Biochemist: Which surface of the target does the binder cover?

Structural biologist: It covers a stretch of beta sheet, with an adjoining helix and the C-terminal tail, on the KH-like domain of the GTPase Der from Thermoanaerobacter pseudethanolicus. Every structure and outcome here is computed, and none is measured.

Biochemist: The target sequence is KRITTGLLNNVLNEAMLMFPPPADKGKPLKVYYTSQVGIKPPSFVVFVNEPELMHFSYLRFIENTLRQNFGFEGVPVVISTRKRG

The starting design, a helical minibinder of 73 residues, is QSPRERHGDRFDGAFDIMIDYAERLGAPDALRQLRSLRAQVRSVIANTFDLDEANALMDRAVAVFVAVLEENQ

The predicted pose of the binder on its target:
């Protein structure tokens, strides 16, 4: 199952407005964009300023948001983060 | 920060990452495409602020990016 990038990002942006990521030592996680990069299994890349600021509980929140809006019941969902270089 | 600026910053952040990968992996055709698509997204954000068009351009950019990742496995 492939989700268009626009729909994917609209859903995630709304969820993150409702539940913003926690700040760590005054440096907030910035999520720039998310894209689906695979379908078997469904795989997503989250473009961020700093992957270490993506705490496990927030990553699980993103995964749960994807499952609630797009399904993927019974399959693993792979989420990775990318920054420059 | 206005919605226009916020969306522009997010798109630019994603392009910065994709372009950095294309540079580091030595993919000049992809680099040219990503830079062209970035310019097109910037123009859409500045002129019409049509998020449907901007996101369609981003779908094209991600396809280029994924191809770079797959060619370098």
């Amino acid at each position: 199952k492939r989700i268009t990038t626009g729909l994917l990002n609209n859903v995630l942006n709304e969820a993150m407005l409702m539940f913003p990521p926690p700040a760590d030592k005054g440096k907030p996680l910035k999520v720039y964009y998310t894209s689906q990069v695979g379908i078997k299994p469904p795989s997503f890349v989250v473009f961020v300023n700093e992957p270490e600021l993506m705490h496990f509980s927030y990553l699980r929140f993103i995964e749960n948001t994807l499952r609630q809006n797009f399904g993927f019941e019974g399959v693993p969902v792979v989420i990775s983060t990318r920054k420059r270089g | 920060q206005s919605p226009r600026e916020r969306h522009g910053d997010r798109f630019d952040g994603a392009f910065d990452i994709m372009i950095d990968y294309a540079e580091r992996l030595g993919a000049p055709d992809a680099l040219r495409q990503l830079r062209s698509l970035r310019a097109q997204v910037r123009s859409v954000i500045a002129n019409t602020f049509d998020l449907d068009e901007a996101n369609a351009l981003m779908d094209r950019a991600v396809a280029v990016f994924v191809a770079v990742l797959e060619e370098n496995q």

How do they meet?

Structural biologist: The binder's first helix lies across target Tyr32, Tyr33 and Phe47 and reaches the tail, Arg82 to Gly85. Its third helix runs from target Thr5 and Gly6 across to Val37.

Biochemist: Each design builds on the running best, with replacements only in the binder. What comes of valine in place of Ala14 and phenylalanine in place of Asn55?

Structural biologist: Predicted binding is much weaker, and no reliable complex emerges. Ala14, in the first helix, sits against target Tyr33 and Phe47. Asn55, in the third, touches target Gly6 and hydrogen-bonds to Tyr33. Either larger side chain might crowd the interface, and phenylalanine cannot make that bond.

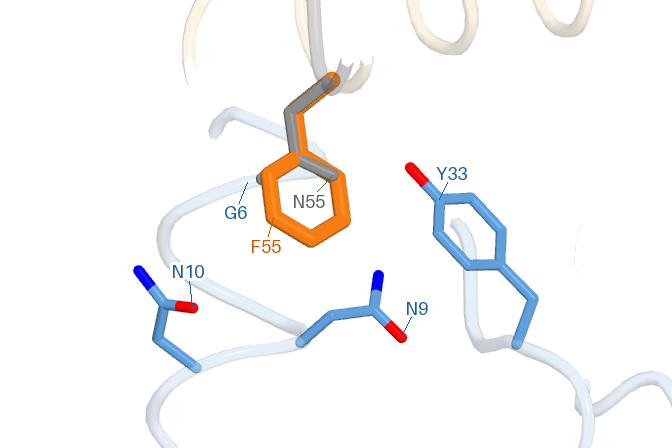
Phenylalanine (orange) in place of binder Asn55 (gray), with target Gly6, Asn9, Asn10 and Tyr33 in blue. These views use one predicted model apiece and draw its polar contacts as dashes; the text goes by what most predictions agree on, which may be fewer bonds.

Biochemist: And phenylalanine in place of Arg10?

Structural biologist: The calculation strongly disfavors it. Arg10, in the first helix, rests on target Tyr32, whereas the variant has no dependable placement. A rigid, nonpolar ring may suit this spot poorly, even beside another aromatic.

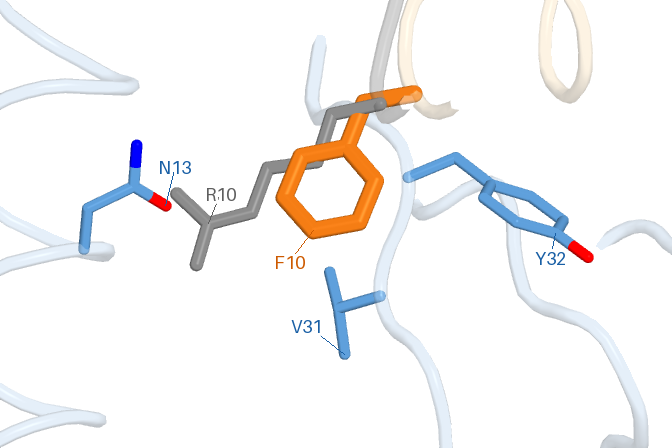
Phenylalanine in place of binder Arg10, with target Asn13, Val31 and Tyr32.

Biochemist: What about tryptophan in place of Arg10?

Structural biologist: By the model, this design is far less likely to bind. Again the complex is too uncertain to describe, but the result fits the idea that large rings are unwelcome here.

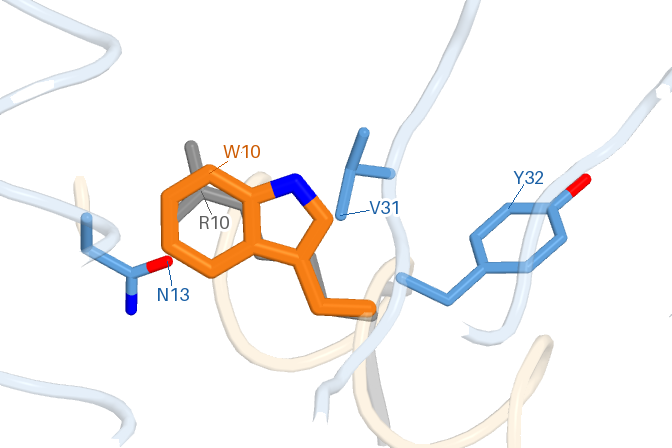
Tryptophan in place of binder Arg10, with target Asn13, Val31 and Tyr32.

Biochemist: How does leucine in place of Asn55 fare?

Structural biologist: Predicted binding is weaker. Leucine still touches target Tyr33, but loses the hydrogen bond and the Gly6 contact. Elsewhere, binder Tyr21 loses its hydrogen bond to target Arg82, and binder Asp59 fits less closely against target Thr5. Since leucine is near asparagine in size, the polar group probably matters.

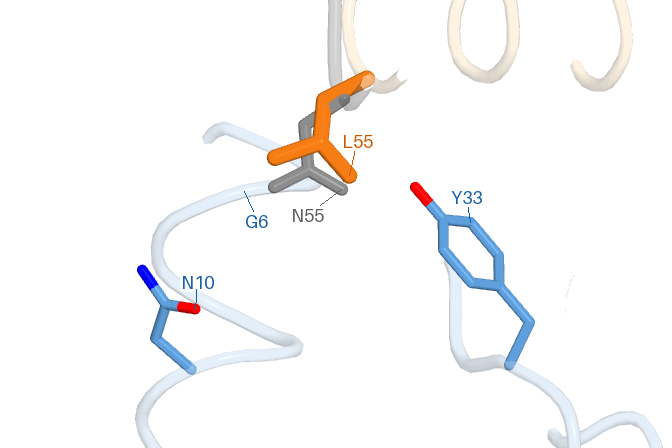
Leucine in place of binder Asn55, with target Gly6, Asn10 and Tyr33.

Biochemist: Suppose leucine in place of Asn55 comes with histidine in place of Arg24?

Structural biologist: The calculation disfavors that pair too. Leucine again lacks the bond to target Tyr33, and histidine, in the first helix, gives up Arg24's contact with target Gly85. The starting design remains the running best.

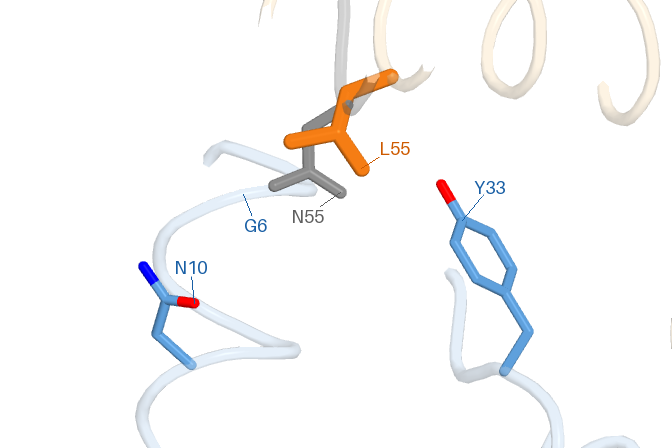
Leucine in place of binder Asn55 in the paired design, with target Gly6, Asn10 and Tyr33.

Biochemist: What about asparagine in place of Arg10 and histidine in place of Asn55?

Structural biologist: Predicted binding is much stronger, and this becomes the running best. Binder Asn10 stays against target Tyr32 and adds a hydrogen bond to Lys30. His55 keeps the bond to target Tyr33 while nestling against Thr5, Gly6 and Tyr33. Other contacts shift: binder Val62 and Phe65 reach target Phe47 and Arg82, respectively, while binder Ala14 leaves target Tyr33 and binder Tyr21 loses its hydrogen bond. Both replacements plausibly help by combining polarity with a close fit, but their shares cannot be separated.

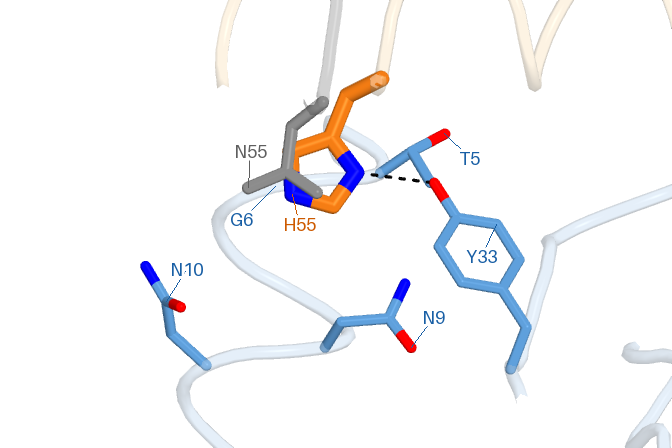
Histidine in place of binder Asn55, with target Thr5, Gly6 and Tyr33.

Biochemist: And leucine in place of Phe15 with histidine in place of Leu25?

Structural biologist: The calculation favors this design, so both carry forward. Neither first-helix position touches the target consistently, before or after. Binder Ala14 regains target Tyr33, while binder His55 and Val62 lose target Thr5 and Phe47, respectively. These contacts do not clearly explain the gain.

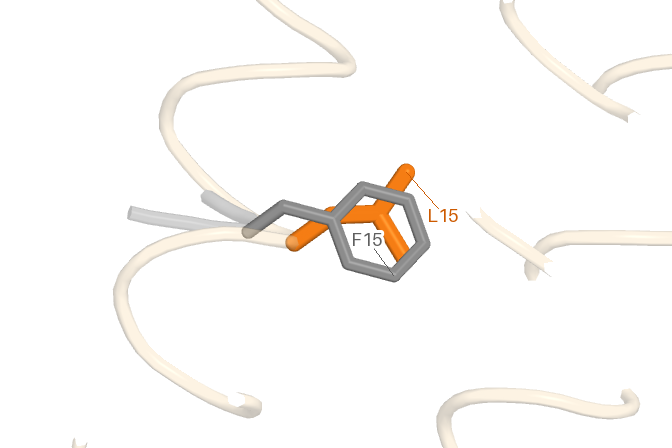
Leucine in place of binder Phe15, with no target residue near enough to draw.

Biochemist: What follows from tryptophan in place of Asn10 and aspartate in place of Ile17?

Structural biologist: Binding becomes far less likely by the model, which finds no trustworthy arrangement. Ile17, in the first helix, lies among target Tyr32, Phe47 and Arg82 through Arg84. Burying a carboxylate there could be costly despite the nearby positive charges. Tryptophan also removes the amide that bonds to target Lys30, so both may contribute.

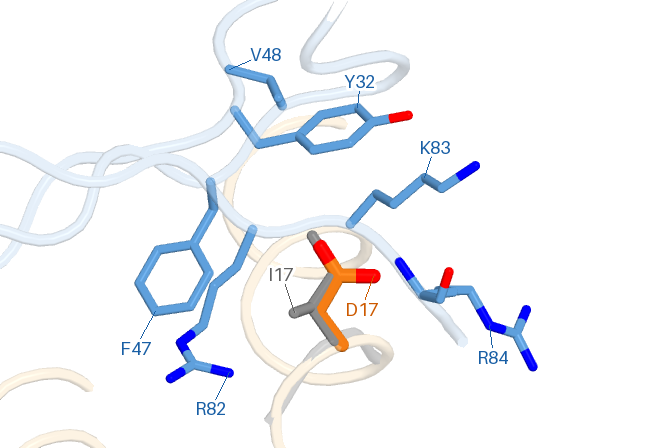
Aspartate in place of binder Ile17, laid onto the earlier design's pose, with target Tyr32, Phe47 and Arg82 through Arg84.

Biochemist: How about isoleucine in place of Phe11 and serine in place of His55?

Structural biologist: Predicted binding is far weaker. Phe11, in the first helix, leans on target Tyr33, while isoleucine makes no lasting contact. Serine only grazes target Gly6 and Tyr33, without histidine's hydrogen bond. Together they appear to leave that tyrosine poorly held.

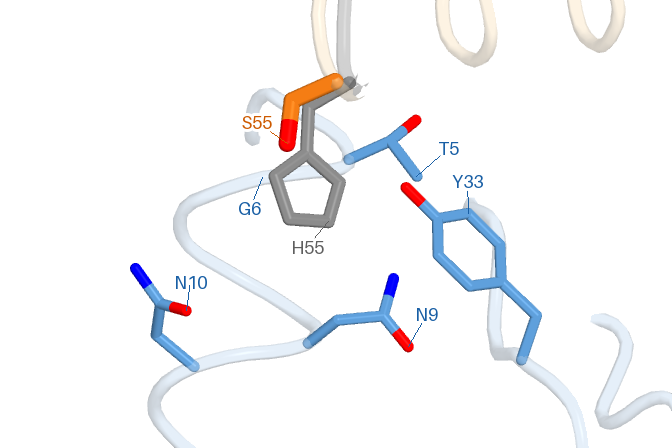
Serine in place of binder His55, with target Thr5, Gly6 and Tyr33.

Biochemist: And methionine in place of Ile17, also with serine in place of His55?

Structural biologist: This is heavily disfavored by the calculation, and the binder's placement is uncertain. Methionine is hydrophobic but lacks isoleucine's compact, branched shape. Serine may again be too short to hold target Tyr33, so methionine cannot be judged alone.

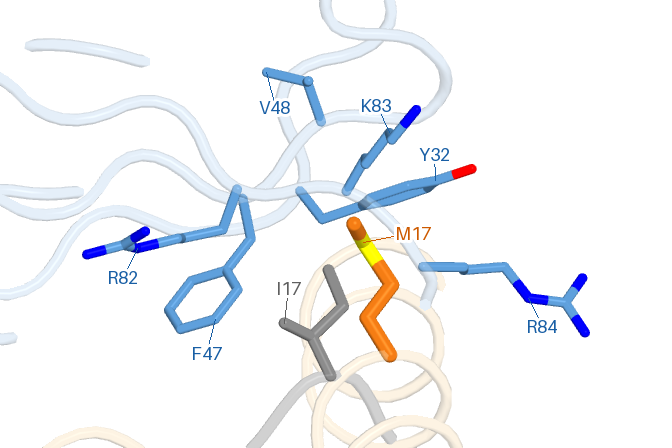
Methionine in place of binder Ile17, with target Tyr32, Phe47 and Arg82 through Arg84.

Biochemist: What of glutamine in place of Arg38 and histidine in place of Asn72?

Structural biologist: Predicted binding is about the same, and neither is kept. These positions, in the second and third helices, have no persistent target contact in either design, which may explain their tolerance.

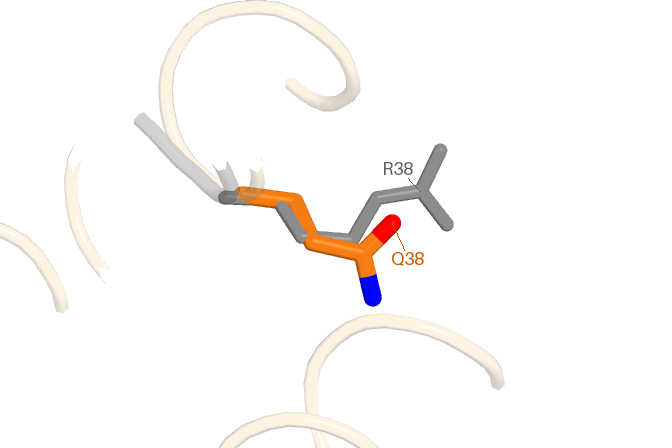
Glutamine in place of binder Arg38, with no target residue near enough to draw.

Biochemist: How does tryptophan in place of Phe11 fare with glutamine in place of Tyr21?

Structural biologist: The model rates this design less likely to bind. Tryptophan still lies against target Tyr33. In the same helix, glutamine trades Tyr21's glancing contact with target Arg82 for a hydrogen bond to the Lys83 backbone. The contacts leave the decline unexplained.

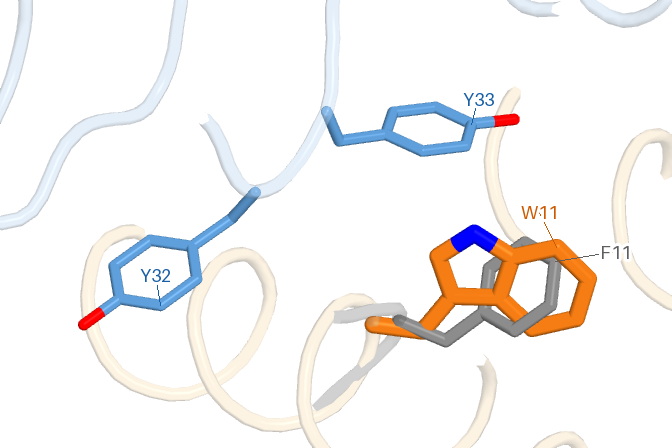
Tryptophan in place of binder Phe11, with target Tyr32 and Tyr33.

Biochemist: And leucine in place of both Met58 and Phe65?

Structural biologist: Predicted binding is much weaker. Both third-helix positions keep their partners, target Tyr33 and Phe47, respectively, so contacts alone give no reason. Leucine may lack methionine's reach or phenylalanine's broad face.

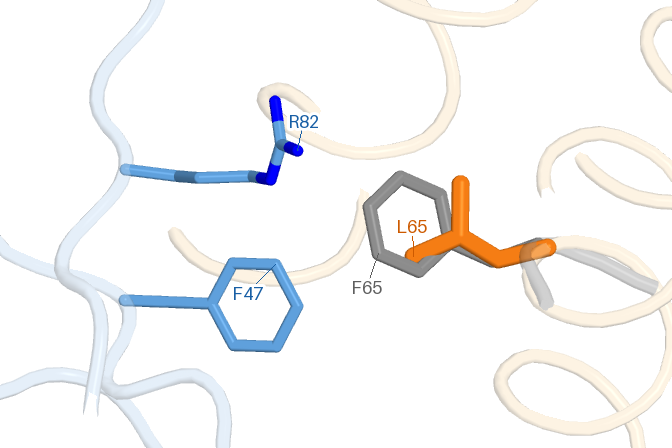
Leucine in place of binder Phe65, with target Phe47 and Arg82.

Biochemist: What about glutamate in place of Leu69?

Structural biologist: It is favored by the calculation and joins the running best. Leu69, late in the third helix, touches target Val37. Glutamate instead forms a salt bridge with target Arg82, suggesting that charge pairing is worth more here than the hydrophobic contact.

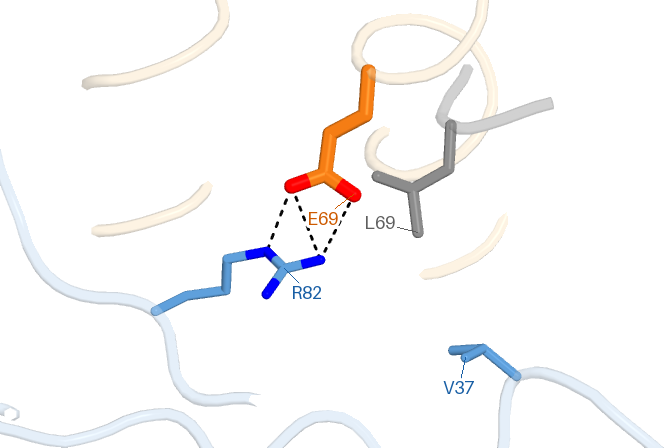
Glutamate in place of binder Leu69, with target Val37 and Arg82.

Biochemist: And valine in place of Ala14 with arginine in place of Glu69?

Structural biologist: By the model, binding is much less likely. Arginine loses the salt bridge to target Arg82 and merely brushes Val37 and Val45. Valine still meets target Tyr33 and Phe47, though perhaps too tightly. Binder Phe65 loses contact with target Arg82, and a new salt bridge between binder Asp16 and target Arg84 apparently cannot compensate.

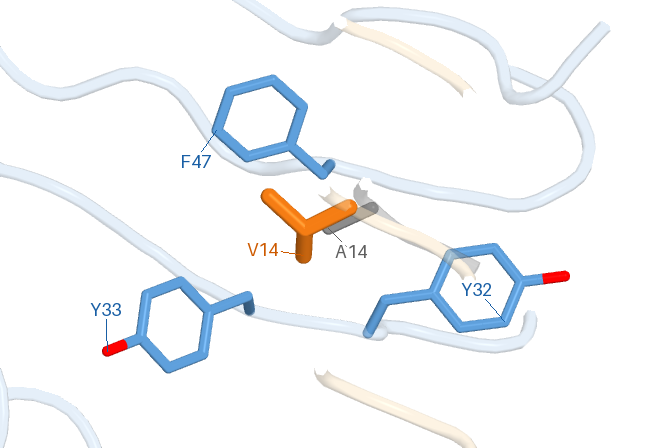
Valine in place of binder Ala14, with target Tyr32, Tyr33 and Phe47.

Biochemist: What does threonine in place of Arg24 do?

Structural biologist: Predicted binding is essentially unchanged, so Arg24 stays. Threonine loses the contact with target Gly85, and binder Asp20 no longer rests against target Arg84. These peripheral contacts seem to contribute little.

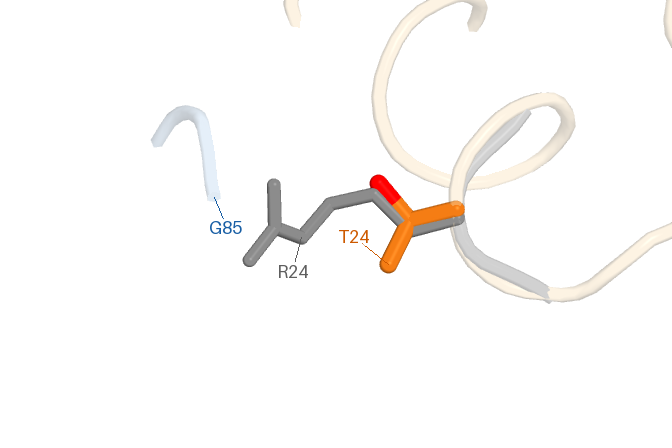
Threonine in place of binder Arg24, with target Gly85.

Biochemist: Which design is best overall?

Structural biologist: The one carrying Asn10, Leu15, His25, His55 and Glu69. Its interface is confidently modelled, and its predicted binding is much stronger than the starting design's.

Its sequence is QSPRERHGDNFDGALDIMIDYAERHGAPDALRQLRSLRAQVRSVIANTFDLDEAHALMDRAVAVFVAVEEENQ

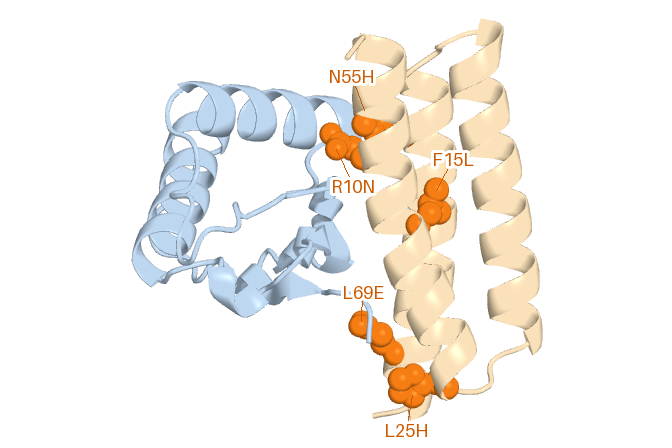
The final complex, with the target pale blue, the binder pale orange and side chains that differ from the start as orange spheres.

Biochemist: So what does this target want from a binder?

Structural biologist: The predictions favor a closely fitted hydrophobic center, with binder Phe11, Ala14, Ile17, Met18, Met58, Val62 and Phe65 covering target Tyr32, Tyr33 and Phe47. Around it, they favor polar partners: binder Asn10 for target Lys30, His55 for target Tyr33, and an acidic residue at binder position 69 for target Arg82.

They disfavor large aromatics at binder position 10 and side chains that lose the hydrogen bond at 55. Paired replacements, where blame is less certain, also argue against enlarging Ala14, putting charge at 17, shrinking Phe11, using leucine at 58 and 65, or reversing the charge at 69.